# Reading the interface between a minibinder and a DddA-like deaminase

A binder at this site has to meet three kinds of chemistry at once: the backbone of an exposed strand, nonpolar side chains on that strand and the neighbouring helices, and a border of charges. Any polar group it covers gives up water and needs a new partner. The target is a DddA-like double-stranded DNA deaminase toxin from Streptomyces, possibly just one domain of it.

Target sequence: MAAVVGLGGGFGEADAELIGIVNKRLQKAGVLSGRSTSSRANDAEQKFAALMLRDGIKKADLHINNPEGPCKQRLGCDDVLSIILGNKRQLTAHWPDGNGGWESQPYGGAP

Starting minibinder: QSDYLVISIRFEFDDDLSSETIIERAPDAFLFVALEFMEQWRRYRRKSRSRNFRITNLTMELSGNNVTLTLRFVEQ

Predicted structure:
């Protein structure tokens, strides 16, 4: 499957396999009832979490030199990413703290 | 204030995957995330009119089941 490799938001296009994984995880966790689907399953960050499940990515560390934290970035502050990833996979976002260092926010995984 | 965006992702793949599989999968996974964050950064920078961005660097480093990919975007 050719990835949609557009710059500047071209990745708003759906990938049906990844969207399916998102919905299945949310159904299994009880966030969605029955076979209902999420209107947010097309969001890039949710599809990325599904891609980690599909491709066997155990951990991902993302460093972006954007001073805004994850709440204003696409990763967000809610627990949906953690629900999709579960306790065996972890995504950690890193961003500049303004003093030459990094702040971080994990999603998924277990202490 | 920087006029560029750097995105670096380190992936740790499952222990049972071959190097061939990791090399096949990592660039596509990286590009998926990087392009979404480039669009977010463009919006952060666009307090005024639109600007063009150019990819200047793409590097990939593999060590065992870990892959680090870095992408740099520069405003033109």
């Amino acid at each position: 499957m050719a990835a949609v490799v557009g710059l500047g938001g071209g990745f708003g296009e759906a990938d049906a396999e990844l969207i399916g994984i998102v919905n299945k995880r949310l159904q299994k966790a009880g966030v969605l009832s029955g076979r209902s689907t999420s209107s947010r399953a097309n969001d890039a960050e949710q599809k990325f979490a599904a891609l980690m499940l599909r491709d066997g990515i155990k951990k991902a560390d993302l460093h972006i030199n954007n001073p805004e934290g994850p709440c204003k970035q696409r990763l967000g502050c809610d627990d949906v990413l953690s629900i999709i990833l579960g306790n065996k996979r972890q995504l950690t976002a890193h961003w500049p703290d303004g003093n030459g260092g990094w702040e971080s926010q994990p999603y998924g995984g277990a202490p | 204030q920087s006029d560029y965006l750097v995105i670096s992702i380190r992936f740790e793949f499952d222990d049972d995957l071959s190097s061939e599989t990791i090399i096949e999968r990592a660039p596509d996974a990286f590009l998926f995330v990087a392009l979404e964050f480039m669009e977010q950064w463009r919006r952060y920078r666009r307090k005024s009119r639109s600007r063009n961005f150019r990819i200047t660097n793409l590097t990939m480093e593999l060590s065992g089941n870990n892959v680090t990919l870095t992408l740099r975007f520069v405003e033109q």

All structures and outcomes here come from computed predictions, with no affinity measured.

The 76-residue binder lays its first strand along the target's strand and its first helix across the adjoining surface. Every substitution is in the binder, and each mutant is made from and compared with the working design, the best one so far.

## The paired strands and the nonpolar patch

Do glutamate in place of Asp14 and tyrosine in place of Phe37 hurt binding? No, they are predicted to help. In the loop after the first strand, Glu14 keeps the backbone hydrogen bond to target Gly56 and the salt bridge to target Arg89, and its longer side chain also touches target Lys58. On the helix, Tyr37 still meets target Leu62 and Ile64 but loses Leu75. Either substitution could account for the gain, and both enter the working design.

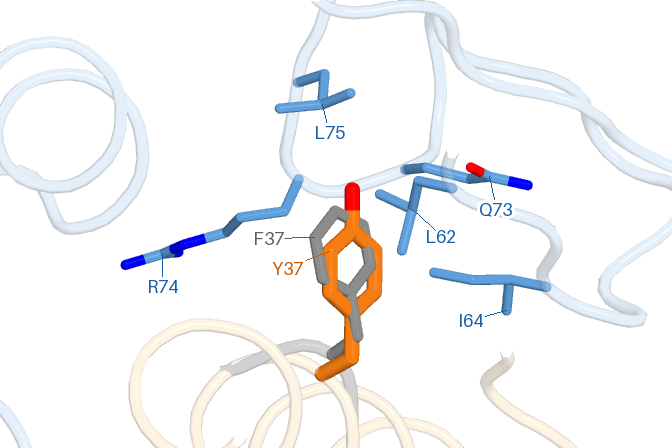
Tyrosine in place of Phe37 near target Leu62, Ile64 and Leu75, with the old side chain gray, the new one orange and target residues blue. Each close-up shows one of several predicted models, with close polar atoms joined by dashes; the text follows the consensus of the predictions, so the two can differ.

How would serine in place of Phe11 and arginine in place of Glu14 change engagement with the target? They greatly weaken predicted engagement. From the strand, the binder's Phe11 reaches target Phe48, Ile57 and Ala60, while small, polar serine touches only Ile57. Arg14 keeps the backbone bond but cannot form a salt bridge with the like-charged target Arg89. Lost nonpolar burial and charge repulsion may both contribute, and neither substitution is kept.

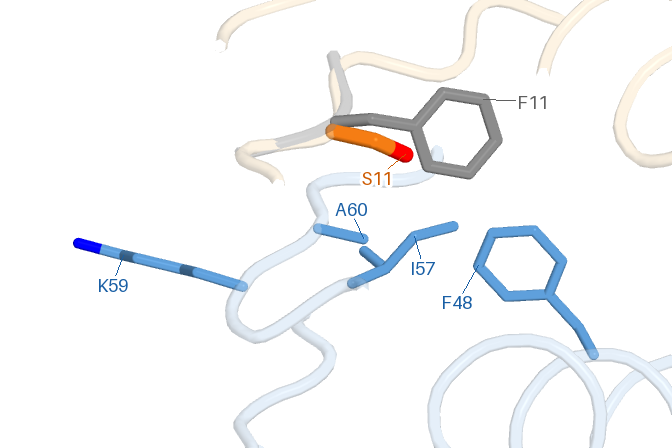
Serine in place of Phe11, with target Phe48, Ile57 and Ala60.

Would tyrosine in place of Glu12 and tryptophan in place of Val33 strengthen the grip? No, the modelled grip weakens. Tyr12 preserves the strand's backbone bonds but trades a salt bridge with target Lys58 for a hydrogen bond to target Asp61. Trp33, on the helix, touches target Phe48 and Leu62 just as valine does, so its bulk finds no new partner. The missing charge pair or crowding could be responsible, and the mutant is set aside.

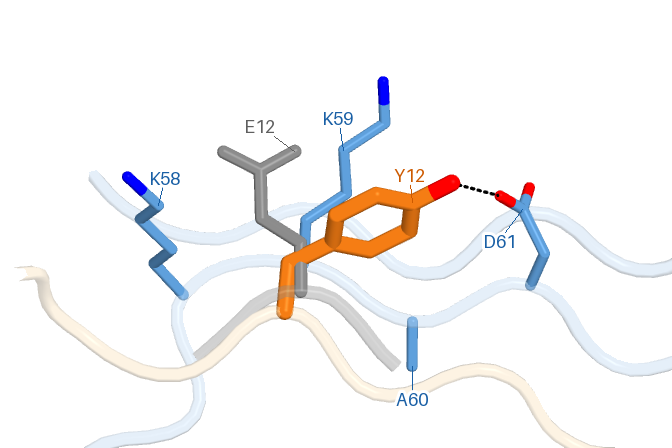
Tyrosine in place of Glu12, beside target Lys58, Lys59 and Asp61.

Does a mutant with glutamine in place of Phe32 and alanine in place of Val33 gain or lose affinity? It loses a great deal of predicted affinity. The ring of Phe32 lies among target Leu18, Lys47, Phe48 and Leu51. Glutamine gives up Lys47 and Phe48 while picking up the target's Phe11, and Ala33 no longer reaches target Leu62. A smaller, more polar helix face probably covers this greasy patch poorly, so the working design stays as it is.

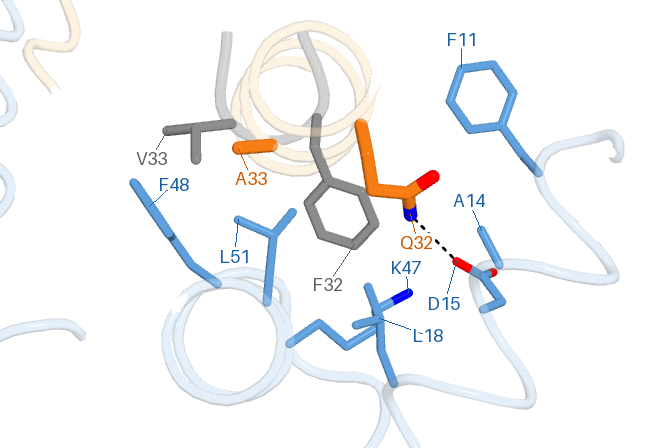
Glutamine in place of Phe32 and alanine in place of Val33, with target Phe11, Leu18, Lys47, Phe48 and Leu51.

## Along the first strand and helix

Do asparagine in place of Arg10 and arginine in place of Glu24 hurt binding? No, predicted binding is essentially unchanged. In the working design, strand residue 10 holds target Asp61 through the backbone, which asparagine does equally well. Helix residue 24 has no steady target contact with either charge. Neither substitution is adopted.

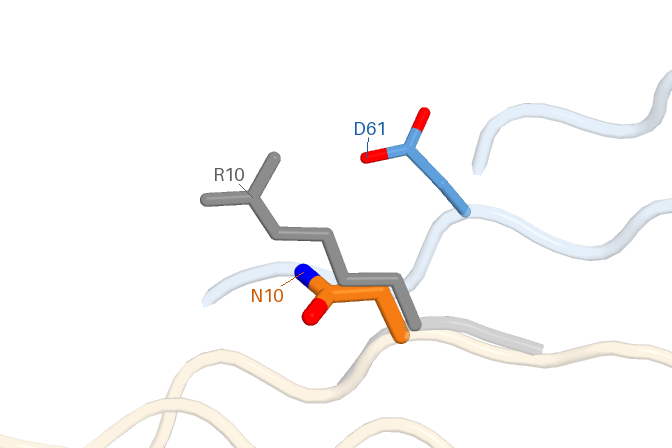
Asparagine in place of Arg10, opposite target Asp61.

How would proline in place of Arg25 and glutamate in place of Ser50 change engagement? Predicted engagement falls sharply, and the mutant cannot be placed reliably on the target. Arg25 rests against target Asp55 and donates a hydrogen bond to its backbone, whereas Ser50 sits in a loop without a lasting target contact. Proline cannot make that bond and tends to disrupt helices, which makes it the likelier cause, though it is not tested alone. Both are discarded.

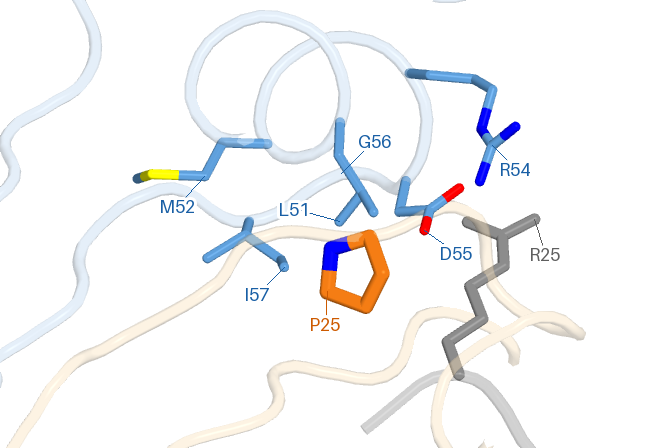
Proline in place of Arg25, laid onto the working design's pose near target Arg54, Asp55 and Gly56.

Would valine in place of Phe11 and aspartate in place of Phe32 strengthen the grip? No, the computed grip is weaker. Val11 still reaches target Ile57 and Ala60 but falls short of Phe48. Asp32 loses all the old ring's partners and touches only the target's Phe11. Neither position now covers target Phe48, and a carboxylate is costly to bury in nonpolar surroundings, so the loss is chemically plausible. Both phenylalanines stay.

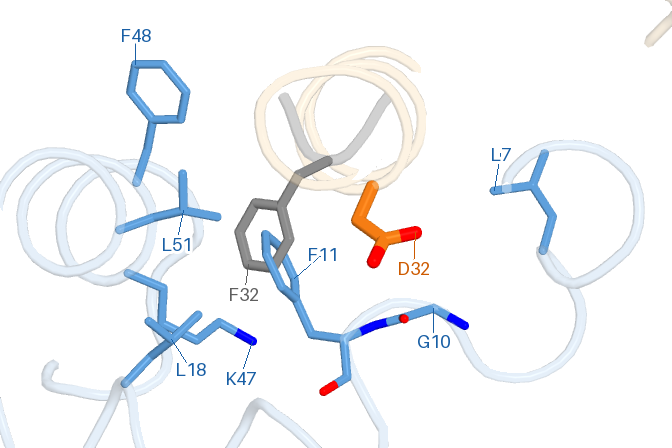
Aspartate in place of Phe32, with target Phe11, Leu18, Lys47, Phe48 and Leu51.

Does a mutant with aspartate in place of Val6 and glutamine in place of Tyr37 gain or lose affinity? It gains predicted affinity. Asp6, early in the strand, keeps the backbone hydrogen bonds to target Asn65 but no longer nestles against it. Gln37 retains target Ile64 and lets go of Leu62. These contacts do not explain the improvement, although polar side chains may suit the edge of the interface. Both substitutions join the working design.

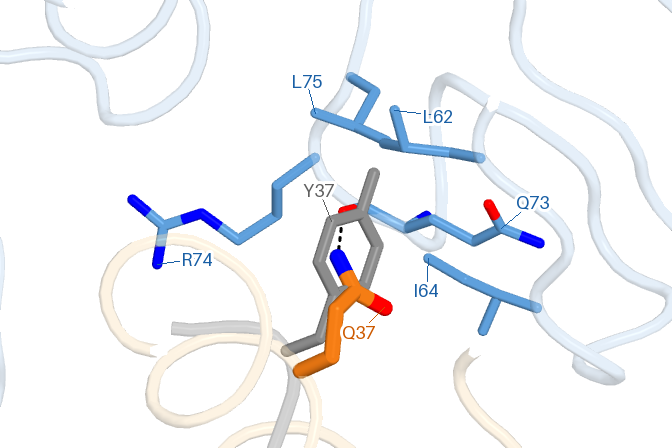
Glutamine in place of Tyr37, near target Leu62, Ile64 and Arg74.

Do arginine in place of Ile7 and proline in place of Phe13 hurt binding? Yes, predicted binding suffers badly, and no trustworthy arrangement of the complex emerges. In the working design, Ile7 leans on target Ile64 and Phe13 on target Ile57. Arginine brings charge to a nonpolar contact, while proline removes a backbone NH and restricts the strand's shape. Either could upset the pairing, and neither is kept.

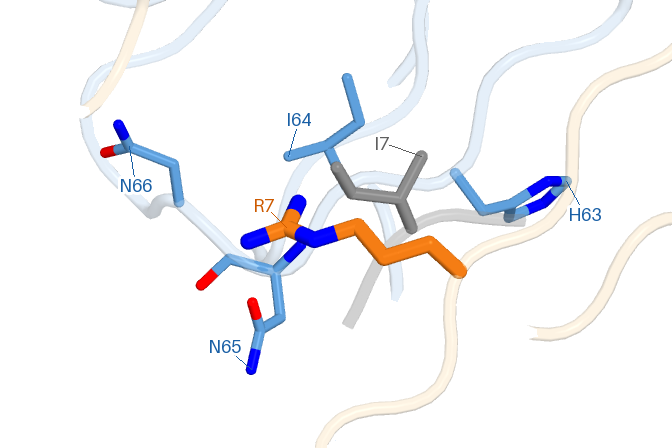
Arginine in place of Ile7, laid onto the working design's pose beside target His63, Ile64 and Asn65.

## Side chains flanking the paired strands

How would glutamine in place of Glu14 and methionine in place of Phe32 change engagement? They leave modelled engagement about the same. Gln14 replaces the salt bridge to target Arg89 with a hydrogen bond. Met32 loses target Leu18 and Lys47 but still covers Phe48 and Leu51. Since the mutants carrying glutamine or aspartate at 32 lose Phe48 and fare worse, a sizeable nonpolar side chain may matter more here than an aromatic ring. The working design is retained.

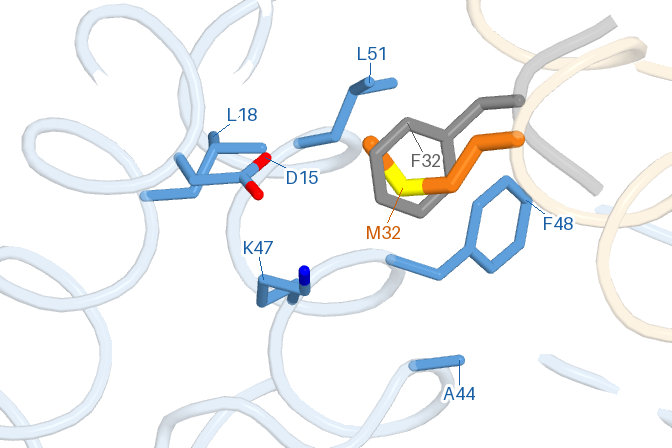
Methionine in place of Phe32, among target Leu18, Lys47, Phe48 and Leu51.

Would valine in place of Ile7 and valine in place of Phe53 strengthen the grip? No, predicted binding stays roughly where it was. The shorter Val7 only grazes target Leu62, His63 and Ile64, but the binder's Leu5 now meets Ile64 and may compensate. Residue 53, on the second strand, has no steady target contact before or after. Neither substitution is carried forward.

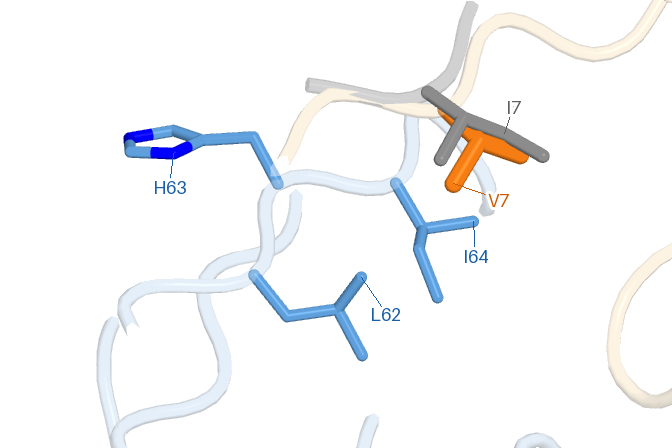
Valine in place of Ile7, facing target Leu62, His63 and Ile64.

Does a mutant with asparagine in place of Leu17 and methionine in place of Gln37 gain or lose affinity? It is predicted to lose affinity. Loop residue Leu17 lies against target Gly56, where the lack of a side chain leaves backbone open to cover, but asparagine merely brushes Gly56 and neighbouring Asp55. Met37 touches target Ile64 as glutamine does. The looser loop contact is a possible cause, though methionine may share responsibility. The mutant is dropped.

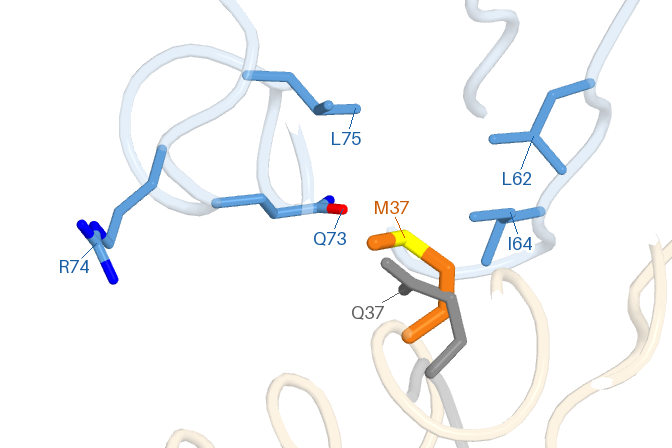
Methionine in place of Gln37, near target Leu62, Ile64 and Leu75.

Do valine in place of Ile9 and arginine in place of Gln40 hurt binding? No, computed binding hardly changes. Val9 preserves the strand's contact with target Leu62. On the helix, Gln40 scarcely reaches target Gln73, whereas arginine forms a salt bridge with target Glu45. Charge pairs near solvent often yield little because both partners are already well hydrated, which may be the case here. Neither substitution is taken up.

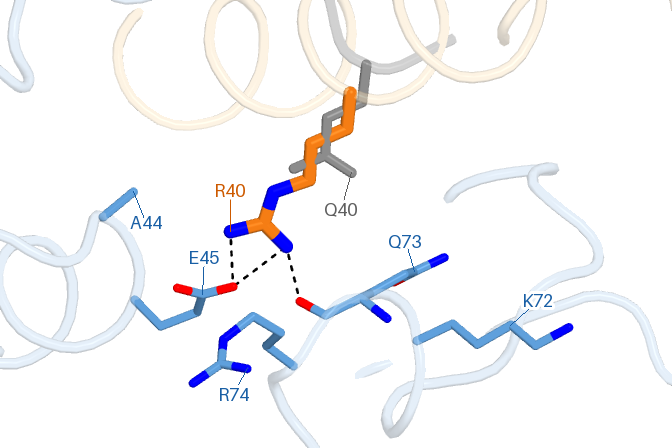
Arginine in place of Gln40, with target Glu45 and Gln73.

How would tyrosine in place of Phe13 and arginine in place of Gln37 change engagement? Predicted engagement remains about level. Tyr13 keeps an aromatic ring against target Ile57. Arg37 still touches target Ile64, and adds a salt bridge to target Glu45 and a hydrogen bond to the backbone of target Gln73. The extra polar contacts bring no evident net benefit, so the working design stands.

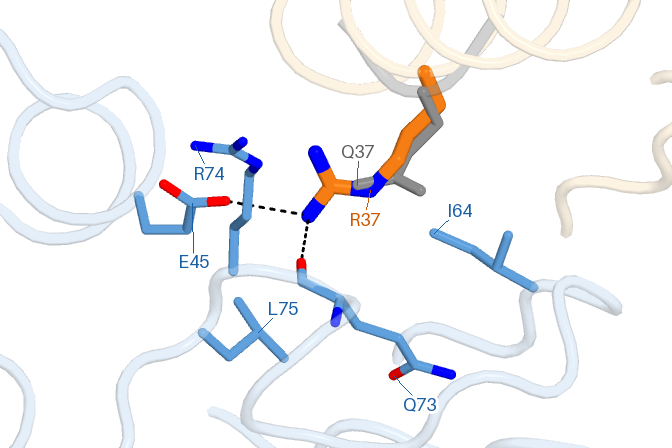
Arginine in place of Gln37, with target Glu45, Ile64 and Gln73.

## The charged rim

Would aspartate in place of Glu14 and arginine in place of Gln40 strengthen the grip? No, the expected grip is much the same. Asp14 loses touch with target Lys58 but keeps its bonds to target Gly56 and Arg89, and Arg40 again pairs with target Glu45. This suggests that the length of the acid at 14 matters little, unless the two effects cancel. Neither substitution is kept.

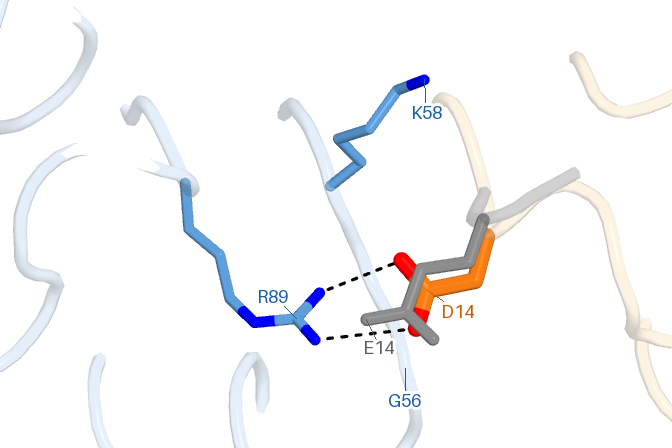
Aspartate in place of Glu14, with target Gly56, Lys58 and Arg89.

Does a mutant with lysine in place of Arg10 and aspartate in place of Glu36 gain or lose affinity? Neither; its predicted affinity is about the same. Lys10 maintains the backbone pairing with target Asp61, and Asp36, on the helix, still rests against target Ala44. Both preserve charge and contacts, which fits the outcome. The working design does not change.

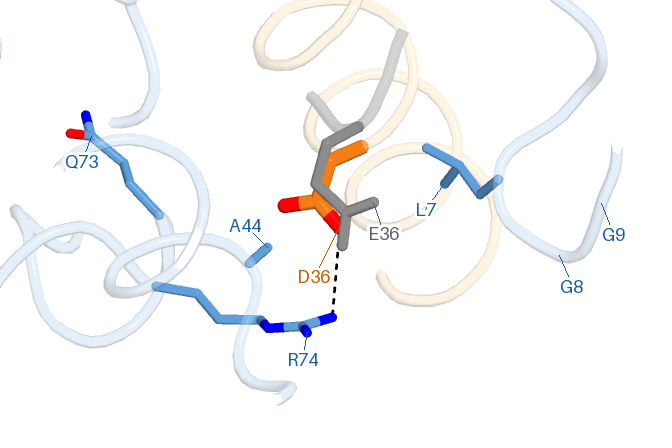
Aspartate in place of Glu36, near target Ala44 and Arg74.

Do methionine in place of Phe13 and glycine in place of Asp15 hurt binding? Yes, predicted binding is far weaker, and the binder shifts on the target. Met13 fails to hold the ring's contact with target Ile57, and Gly15 removes a salt bridge from the loop to target Lys58. The binder's Phe11 also leaves target Phe48, and its Leu17 leaves target Gly56. The original pair may steady this end of the strand, though their separate roles are unresolved. Both substitutions are rejected.

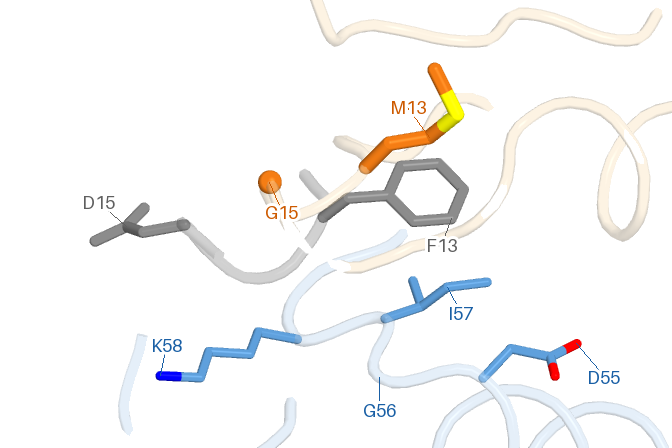
Methionine in place of Phe13 and glycine in place of Asp15, with target Gly56, Ile57 and Lys58.

## What the target wants from a binder

The best design overall differs from the start by aspartate in place of Val6, glutamate in place of Asp14 and glutamine in place of Phe37. Its modelled interface is confident, and it is predicted to bind far better than the starting design.

Final minibinder: QSDYLDISIRFEFEDDLSSETIIERAPDAFLFVALEQMEQWRRYRRKSRSRNFRITNLTMELSGNNVTLTLRFVEQ

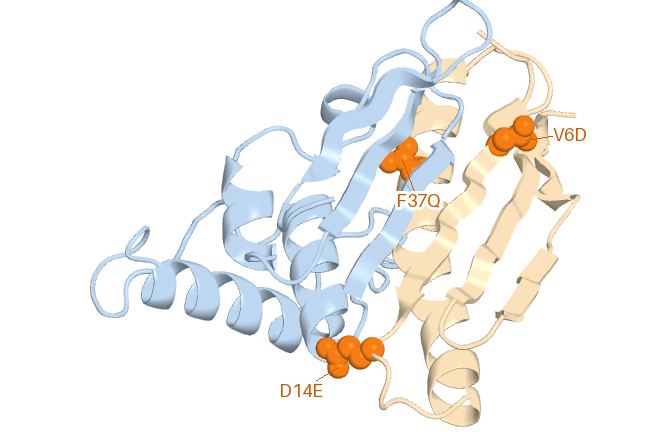
The whole final complex, with the target pale blue, the binder pale orange and the side chains that differ from the start as orange spheres.

Because every mutant carries two substitutions, preferences at single positions remain inferences. The predictions favor a regular strand whose residues 6, 8, 10 and 12 pair through the backbone with target Asn65, His63, Asp61, Lys59 and Lys58. Between them, they favor branched nonpolar side chains at binder positions 7 and 9, phenylalanine at 11 and an aromatic ring at 13. On the helix, phenylalanine or methionine at 32, with valine at 33, suits the patch around target Phe48 and Leu51.

At the rim, the predictions favor acids at binder positions 12 and 15 facing target Lys58, and an acid or glutamine at 14 facing target Arg89. They also favor keeping the binder's Leu17 against target Gly56 and its Arg25 against target Asp55. Binder position 37 needs no ring and accepts glutamine or arginine, position 6 accepts aspartate, and position 10 tolerates different polar side chains. An added salt bridge to target Glu45 shows no clear advantage.

The changes to avoid are those seen in mutants with weaker predicted binding: small or polar side chains at 11 and 32, positive charge at 7 or 14, tryptophan at 33, loss of the acids facing target Lys58, and proline in the binding strand or helix.